The target is a bacterial toxin, with this sequence: MLSRKLKIVAIYKLSPRAEQDLIDIYQRGLQQWGARQAESYQREIISCFHLLTENPEMGRKVSIRPQLQLHEIKPYIIFYRKFSYGVRIARILYKNRLVEKHI

The starting minibinder is: NEDEDENEKTLLKYNMTESKLSWKRHVKMLNWMKKSGKYSKAQVKEMEDLVEEAKQDFLKWKKLFKAKVAEIAAKKAAQ

Every structure and every verdict on binding here comes from prediction, and none from measurement.

Do T10G and L50G give this binder better affinity than its parent, the starting design? Binder T10 only grazes target V9, while L50, on the binder's second helix, rests against target A35, R36 and E39. No, predicted affinity is far poorer. The mutant cannot be placed on the toxin with confidence. Glycine removes side-chain packing and tends to loosen helices, so either mutation could be responsible.

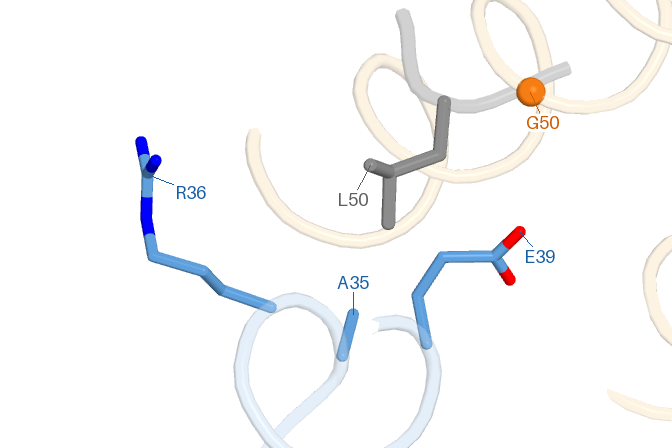
L50G beside target A35, R36 and E39, with the old side chain in gray, the new residue in orange and the target's residues in blue. Here and below, any dashes link polar atoms that lie close in one sampled model; the discussion ignores those that don't recur across predictions.

Should we expect N7W to leave binding intact, or change it? Binder N7, early in the first helix, lightly brushes target V9. Expect a change, for the worse. The tryptophan lies against target L6 and V9, so it makes more contact than the asparagine does, and the contacts do not explain the loss.

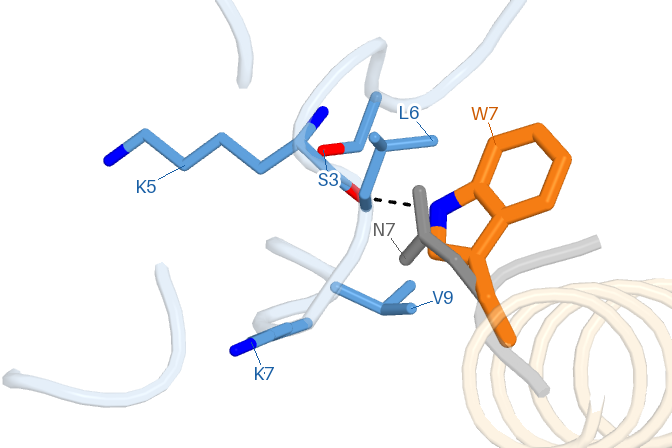
N7W with target S3, K5, L6, K7 and V9.

Would N7V, a much smaller hydrophobic replacement for that same asparagine near target V9, be a step backward? Yes, predicted binding worsens. The valine meets target I8. With a large and a small hydrophobic residue both losing ground, this peripheral position may prefer a polar side chain that is comfortable in water.

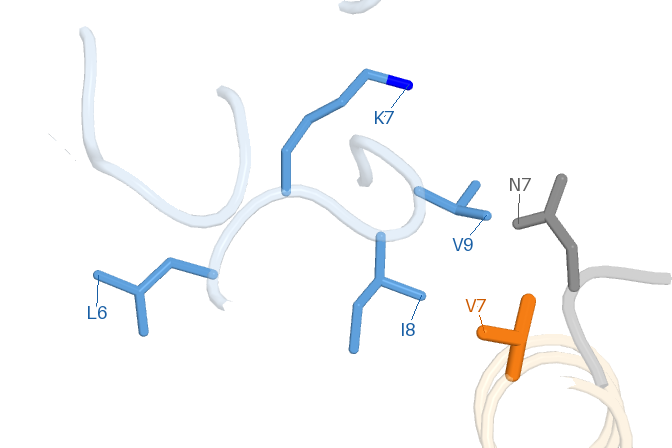
N7V alongside target L6, K7, I8 and V9.

What happens to binding when the binder carries H26R? Its H26 hydrogen-bonds to target Y26 and nestles against both that tyrosine and target E39. Binding is predicted to deteriorate. The arginine still touches both and forms a salt bridge with target E39, but it loses the hydrogen bond to the tyrosine and brings its positive charge close to target R43. Those costs plausibly outweigh the new ion pair.

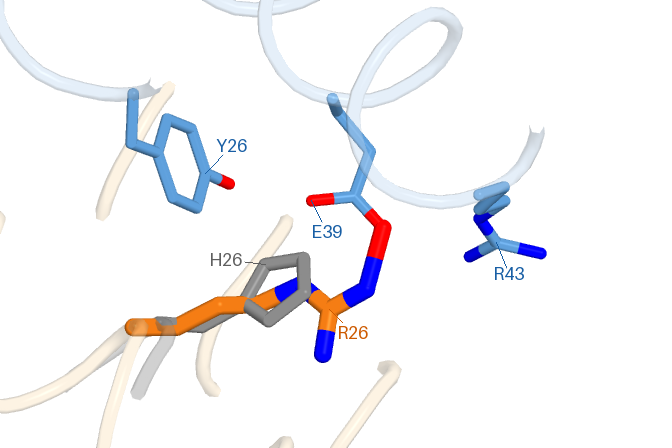
H26R among target Y26, E39 and R43.

Is the mutant with M29W and E46Q an upgrade or a downgrade? Binder M29 lies across target Y26 and Q27, and binder E46 against target A35 and R36. A large downgrade is predicted, and no reliable binding arrangement emerges. A rigid tryptophan may not fit where methionine bends, and glutamine gives up a negative charge beside target R36, but this pair cannot separate the two effects.

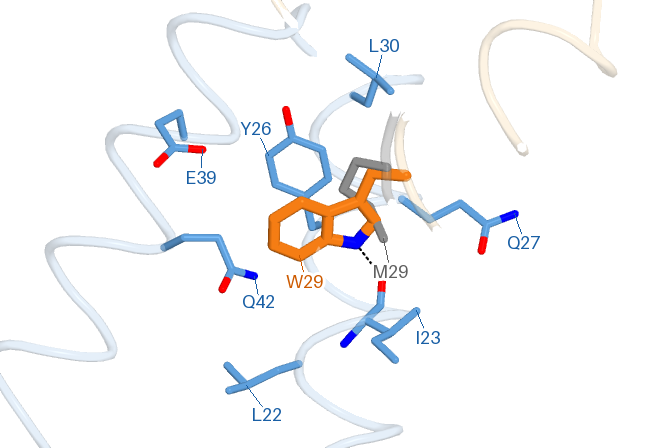
M29W with nearby target residues, including I23, Y26, Q27 and L30.

Does M33W give the binder better affinity than the parent has? Binder M33, one helical turn beyond M29, leans on target L30. No, computed affinity is much poorer. The modelled complex is too uncertain to read contacts from, though a reasonable guess is that the broad indole ring needs more room than this spot offers.

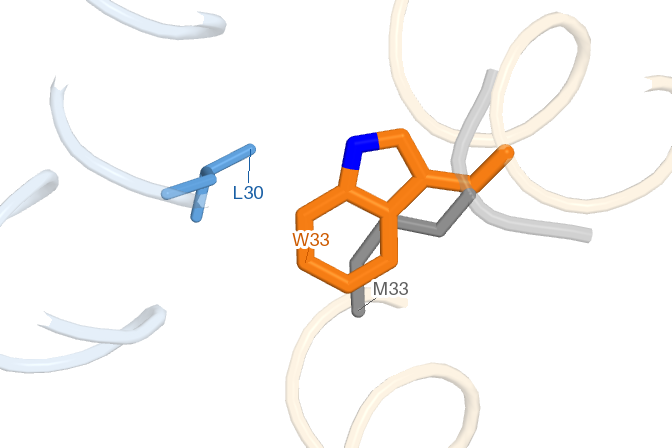
M33W next to target L30.

Should we expect E18Q to leave binding as it is, or change it? Binder E18 hydrogen-bonds to target Y12 and H50 and also rests against that tyrosine. It changes predicted binding for the better, and this mutant becomes the parent. The glutamine stays against target Y12 but makes neither hydrogen bond, so the contacts alone do not account for the gain. Perhaps partly burying a charged carboxylate costs more than those bonds repay, and a neutral amide is easier to accommodate.

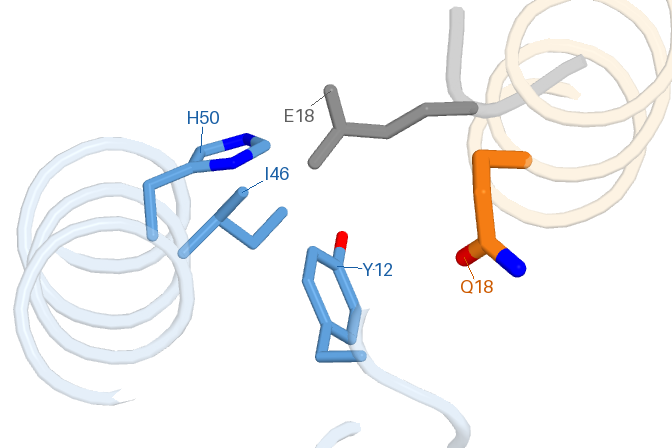
E18Q with target Y12, I46 and H50.

Would adding Y14V and R25Y to this new parent be a step backward? Binder Y14 covers target I11 and Y12 and hydrogen-bonds to the latter's backbone. Binder R25 forms a salt bridge with target E19 and stretches along target L22 and I23. Yes, predicted binding worsens sharply, and the binder finds no convincing placement. Valine is probably too short to do the tyrosine's work, and tyrosine cannot supply the arginine's charge; either loss could matter.

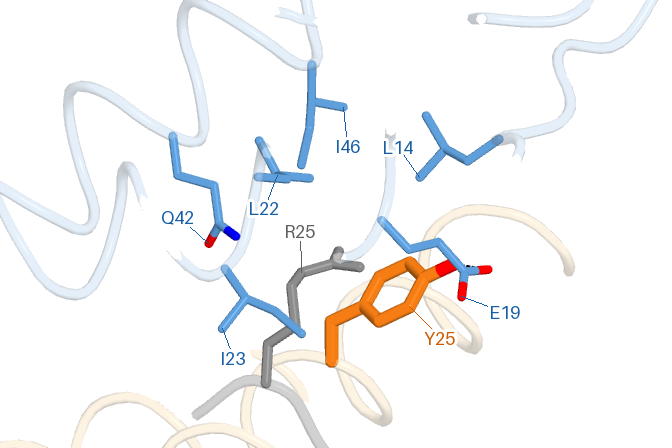
R25Y amid target residues including E19, L22, I23 and I46.

What happens when the binder carries L50A alone, trimming the leucine that sits against target A35, R36 and E39? Predicted binding deteriorates severely, leaving no trustworthy model of the complex. Alanine is an excellent helix former, so a loosened backbone is an unlikely explanation here. More probably, the interface depends on the leucine's bulk.

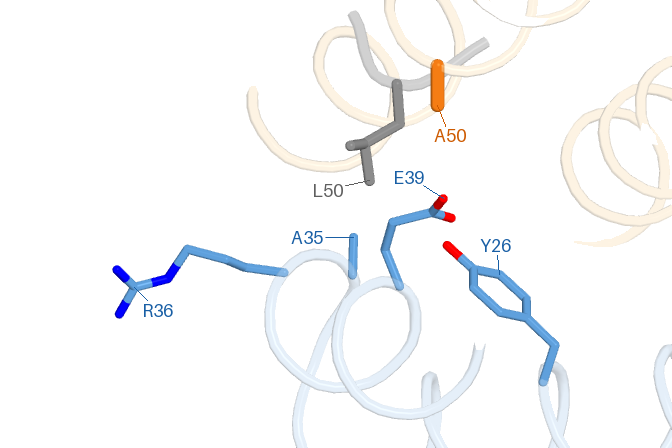
L50A facing target Y26, A35, R36 and E39.

Is the combination of Y14K and L50V an upgrade or a downgrade? In the parent, Y14 holds target I11 and Y12, and L50 meets target A35, R36 and E39. A steep downgrade, by prediction. The lysine touches only target I11, losing the backbone hydrogen bond, and the valine misses target A35. Other contacts slip too, including that of binder H26 with target E39. Two separate patches seem to weaken at once, so neither mutation takes the blame alone.

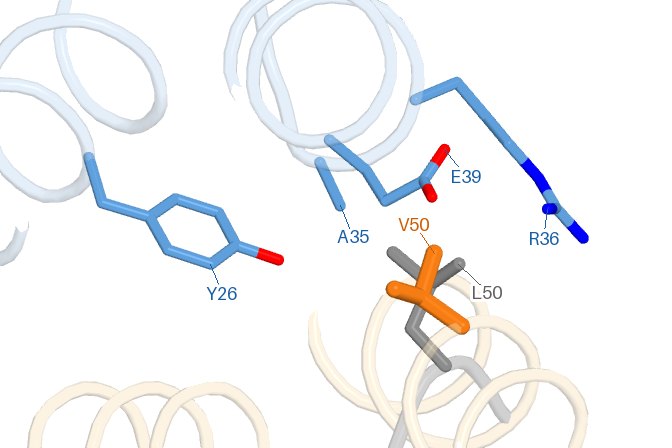
L50V with target Y26, A35, R36 and E39.

Does E4D give better affinity than the parent has? Binder E4, near the start of the first helix, has no lasting contact with the toxin. No, predicted affinity is about equal, and the parent stays. The aspartate makes no lasting contact either. Shortening a side chain outside the interface while keeping its charge presumably changes little that the target can sense.

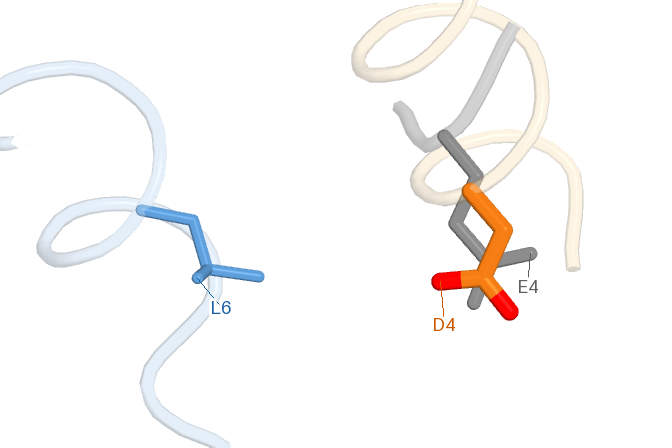
E4D and target L6.

Should we expect D49E to leave binding intact, or alter it? Binder D49 only just reaches target R36. Expect it to leave binding intact; the mutation is not carried forward. The longer glutamate does form a salt bridge with that arginine. It may add little because binder E53 already pairs with the same residue, and because water competes well for exposed charges.

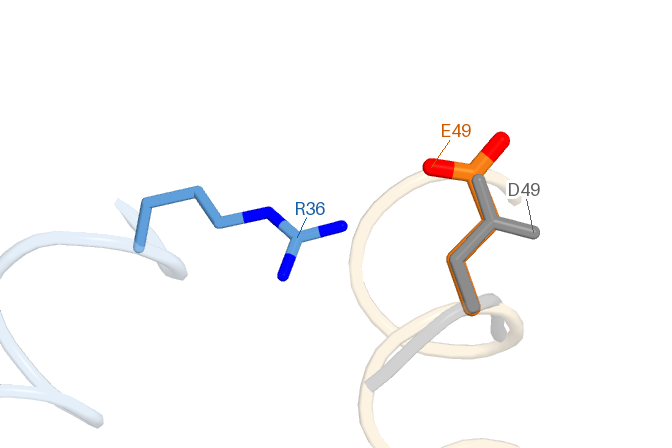
D49E beside target R36.

Would H26I together with W32Y be a step backward? Binder H26 touches target Y26 and E39, hydrogen-bonding to the tyrosine, while binder W32 spreads over target Q27, L30 and Q31. Yes, modelled binding worsens greatly. The isoleucine retains only target E39, and the new tyrosine only target Q27. The binder shifts, gaining hydrogen bonds elsewhere, while its Y14 loses target I11 and the bond to the target backbone. The original rings may help set the binder's position, though their separate shares are unknown.

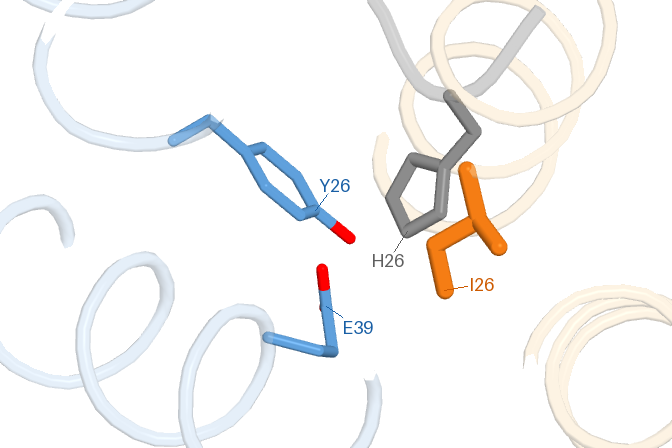
H26I with target Y26 and E39.

What happens to binding with H26V alone, which replaces the histidine against target Y26 and E39 but leaves binder W32 in place? Predicted binding deteriorates, though less than with the preceding pair. The valine scarcely reaches either target residue and cannot make the hydrogen bond. Long arginine and short valine both fall behind, which suggests that histidine supplies a useful combination of size and hydrogen bonding.

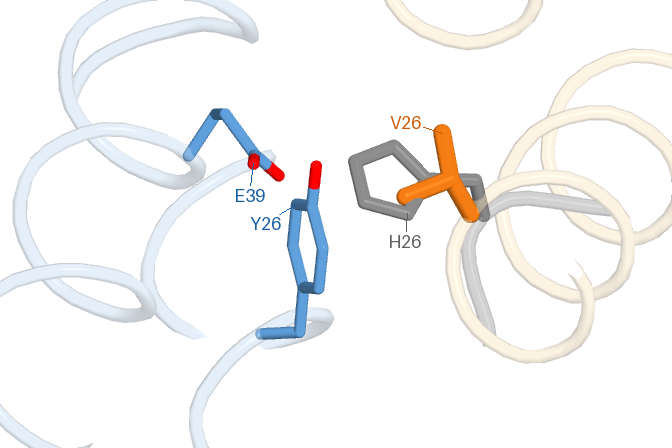
H26V near target Y26 and E39.

Is L50M an upgrade or a downgrade? It puts a hydrophobic side chain of similar size where the binder's leucine meets target A35, R36 and E39. The prediction is a downgrade. Methionine keeps target A35 and E39 but lets go of R36, and binder E46 also stops resting against that arginine. The penalty is milder than with alanine, so volume probably helps, while leucine's branched shape adds something more.

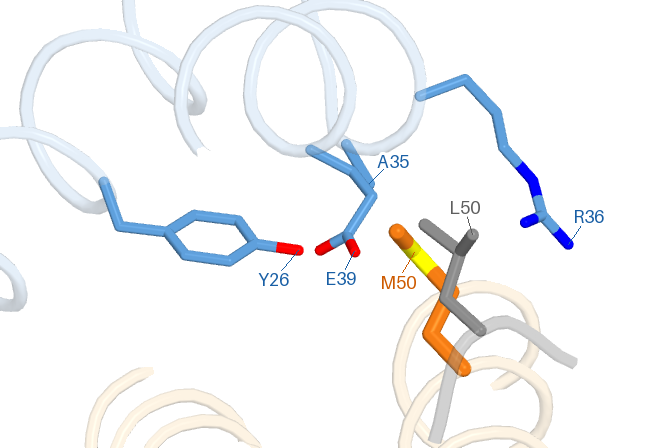
L50M among target Y26, A35, R36 and E39.

Do Y14W and Y39R give the binder better affinity than the parent has? Binder Y14 lies on target I11 and Y12, bonded to the latter's backbone, while binder Y39, in a loop, skims target L30 and Q31. Yes, predicted affinity is better, and both mutations join E18Q in the new parent. The tryptophan preserves the tyrosine's contacts, hydrogen bond included, and extends to target H50. The arginine still only skims the toxin. Elsewhere, binder E46 gains a salt bridge with target R36, and binder M29 picks up target L30 as binder M47 loses target Y26 and L30. The larger ring is a tempting explanation, but neither mutation is tested alone.

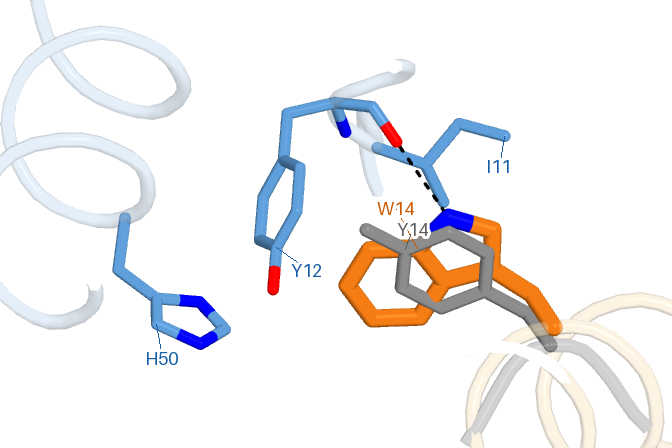
Y14W with target I11, Y12 and H50.

Should we expect L50V by itself to leave this parent's binding intact, or change it? Its leucine still sits against target A35, R36 and E39. Expect a large change, for the worse. Valine again misses target A35, while binder H26 loses target E39 and binder E46 loses its new salt bridge. Being shorter and branched close to the backbone, valine apparently cannot fill the leucine's place.

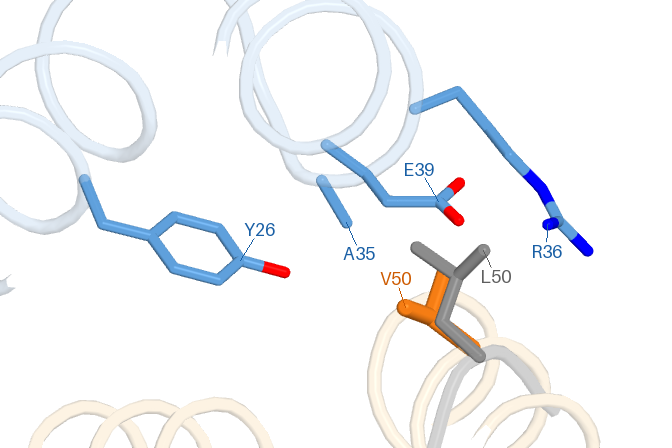
L50V beside target Y26, A35, R36 and E39.

Would N1Y with M33F be a step backward? Binder N1 has no persistent partner on the toxin, and in this parent M33 makes only glancing contact with target L30. Yes, computed binding worsens. The new tyrosine finds no partner, while the phenylalanine settles onto target L30. However, binder H26 loses its hydrogen bond to target Y26, and binder L50 and E53 lose their hold on target R36. A ring at binder position 33 may disturb the surrounding fit, as M33W also suggests, though N1Y cannot be ruled out.

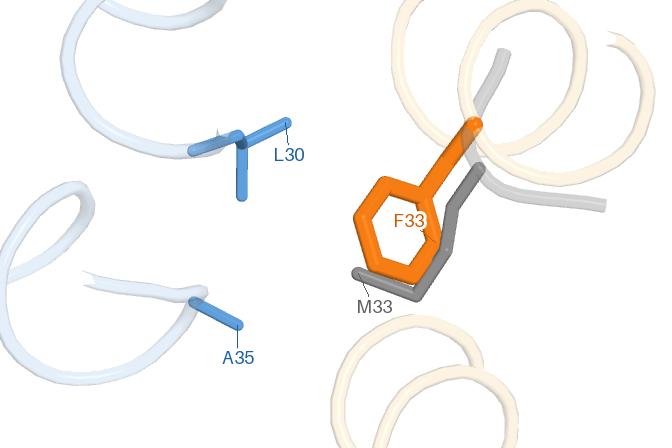
M33F with target L30 and A35.

What happens when the binder carries H26F and E46H? Its H26 touches target E39 and hydrogen-bonds to target Y26, and its E46 rests on target A35 and forms a salt bridge with target R36. Binding is predicted to deteriorate badly, with no dependable placement of the binder. Phenylalanine lacks histidine's hydrogen-bonding nitrogens, and histidine lacks glutamate's negative charge, so both mutations could contribute.

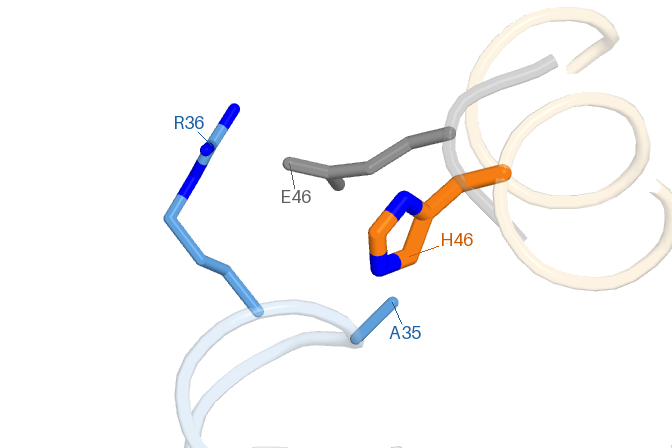
E46H next to target A35 and R36.

The best design overall carries Y14W, E18Q and Y39R, and is predicted to bind far better than the start. Its sequence is: NEDEDENEKTLLKWNMTQSKLSWKRHVKMLNWMKKSGKRSKAQVKEMEDLVEEAKQDFLKWKKLFKAKVAEIAAKKAAQ

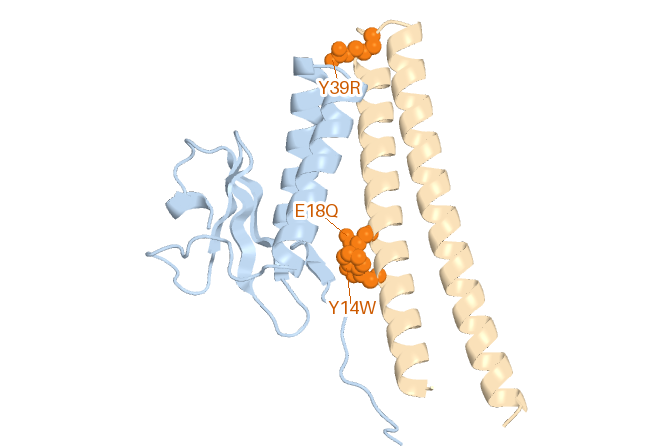
The whole final complex, with the target in pale blue, the binder in pale orange and the side chains that differ from the start as orange spheres.

So what does this toxin want from a binder? Along the binder's first helix, the predictions favor a large aromatic residue at position 14 that covers target I11 and Y12 and hydrogen-bonds to the backbone there, and neutral glutamine over glutamate at 18. They favor keeping histidine at 26, against target Y26 and E39. The best design also retains binder R25, paired with target E19, and binder M29 and W32, covering the target helix from Y26 to Q31, although these positions are only tested in double mutants.

On the binder's second helix, the clearest preference is for leucine at 50, fitted against target A35, R36 and E39, with the binder's acidic E46 and E53 on either side to meet that arginine. The predictions argue against shrinking or reshaping binder L50, giving up the hydrogen bond of binder H26, or placing a bulky ring at binder position 33 or a hydrophobic residue at 7. They favor preserving this fit over adding contacts for their own sake, since a new salt bridge or an extra hydrophobic contact can leave predicted binding level or worse.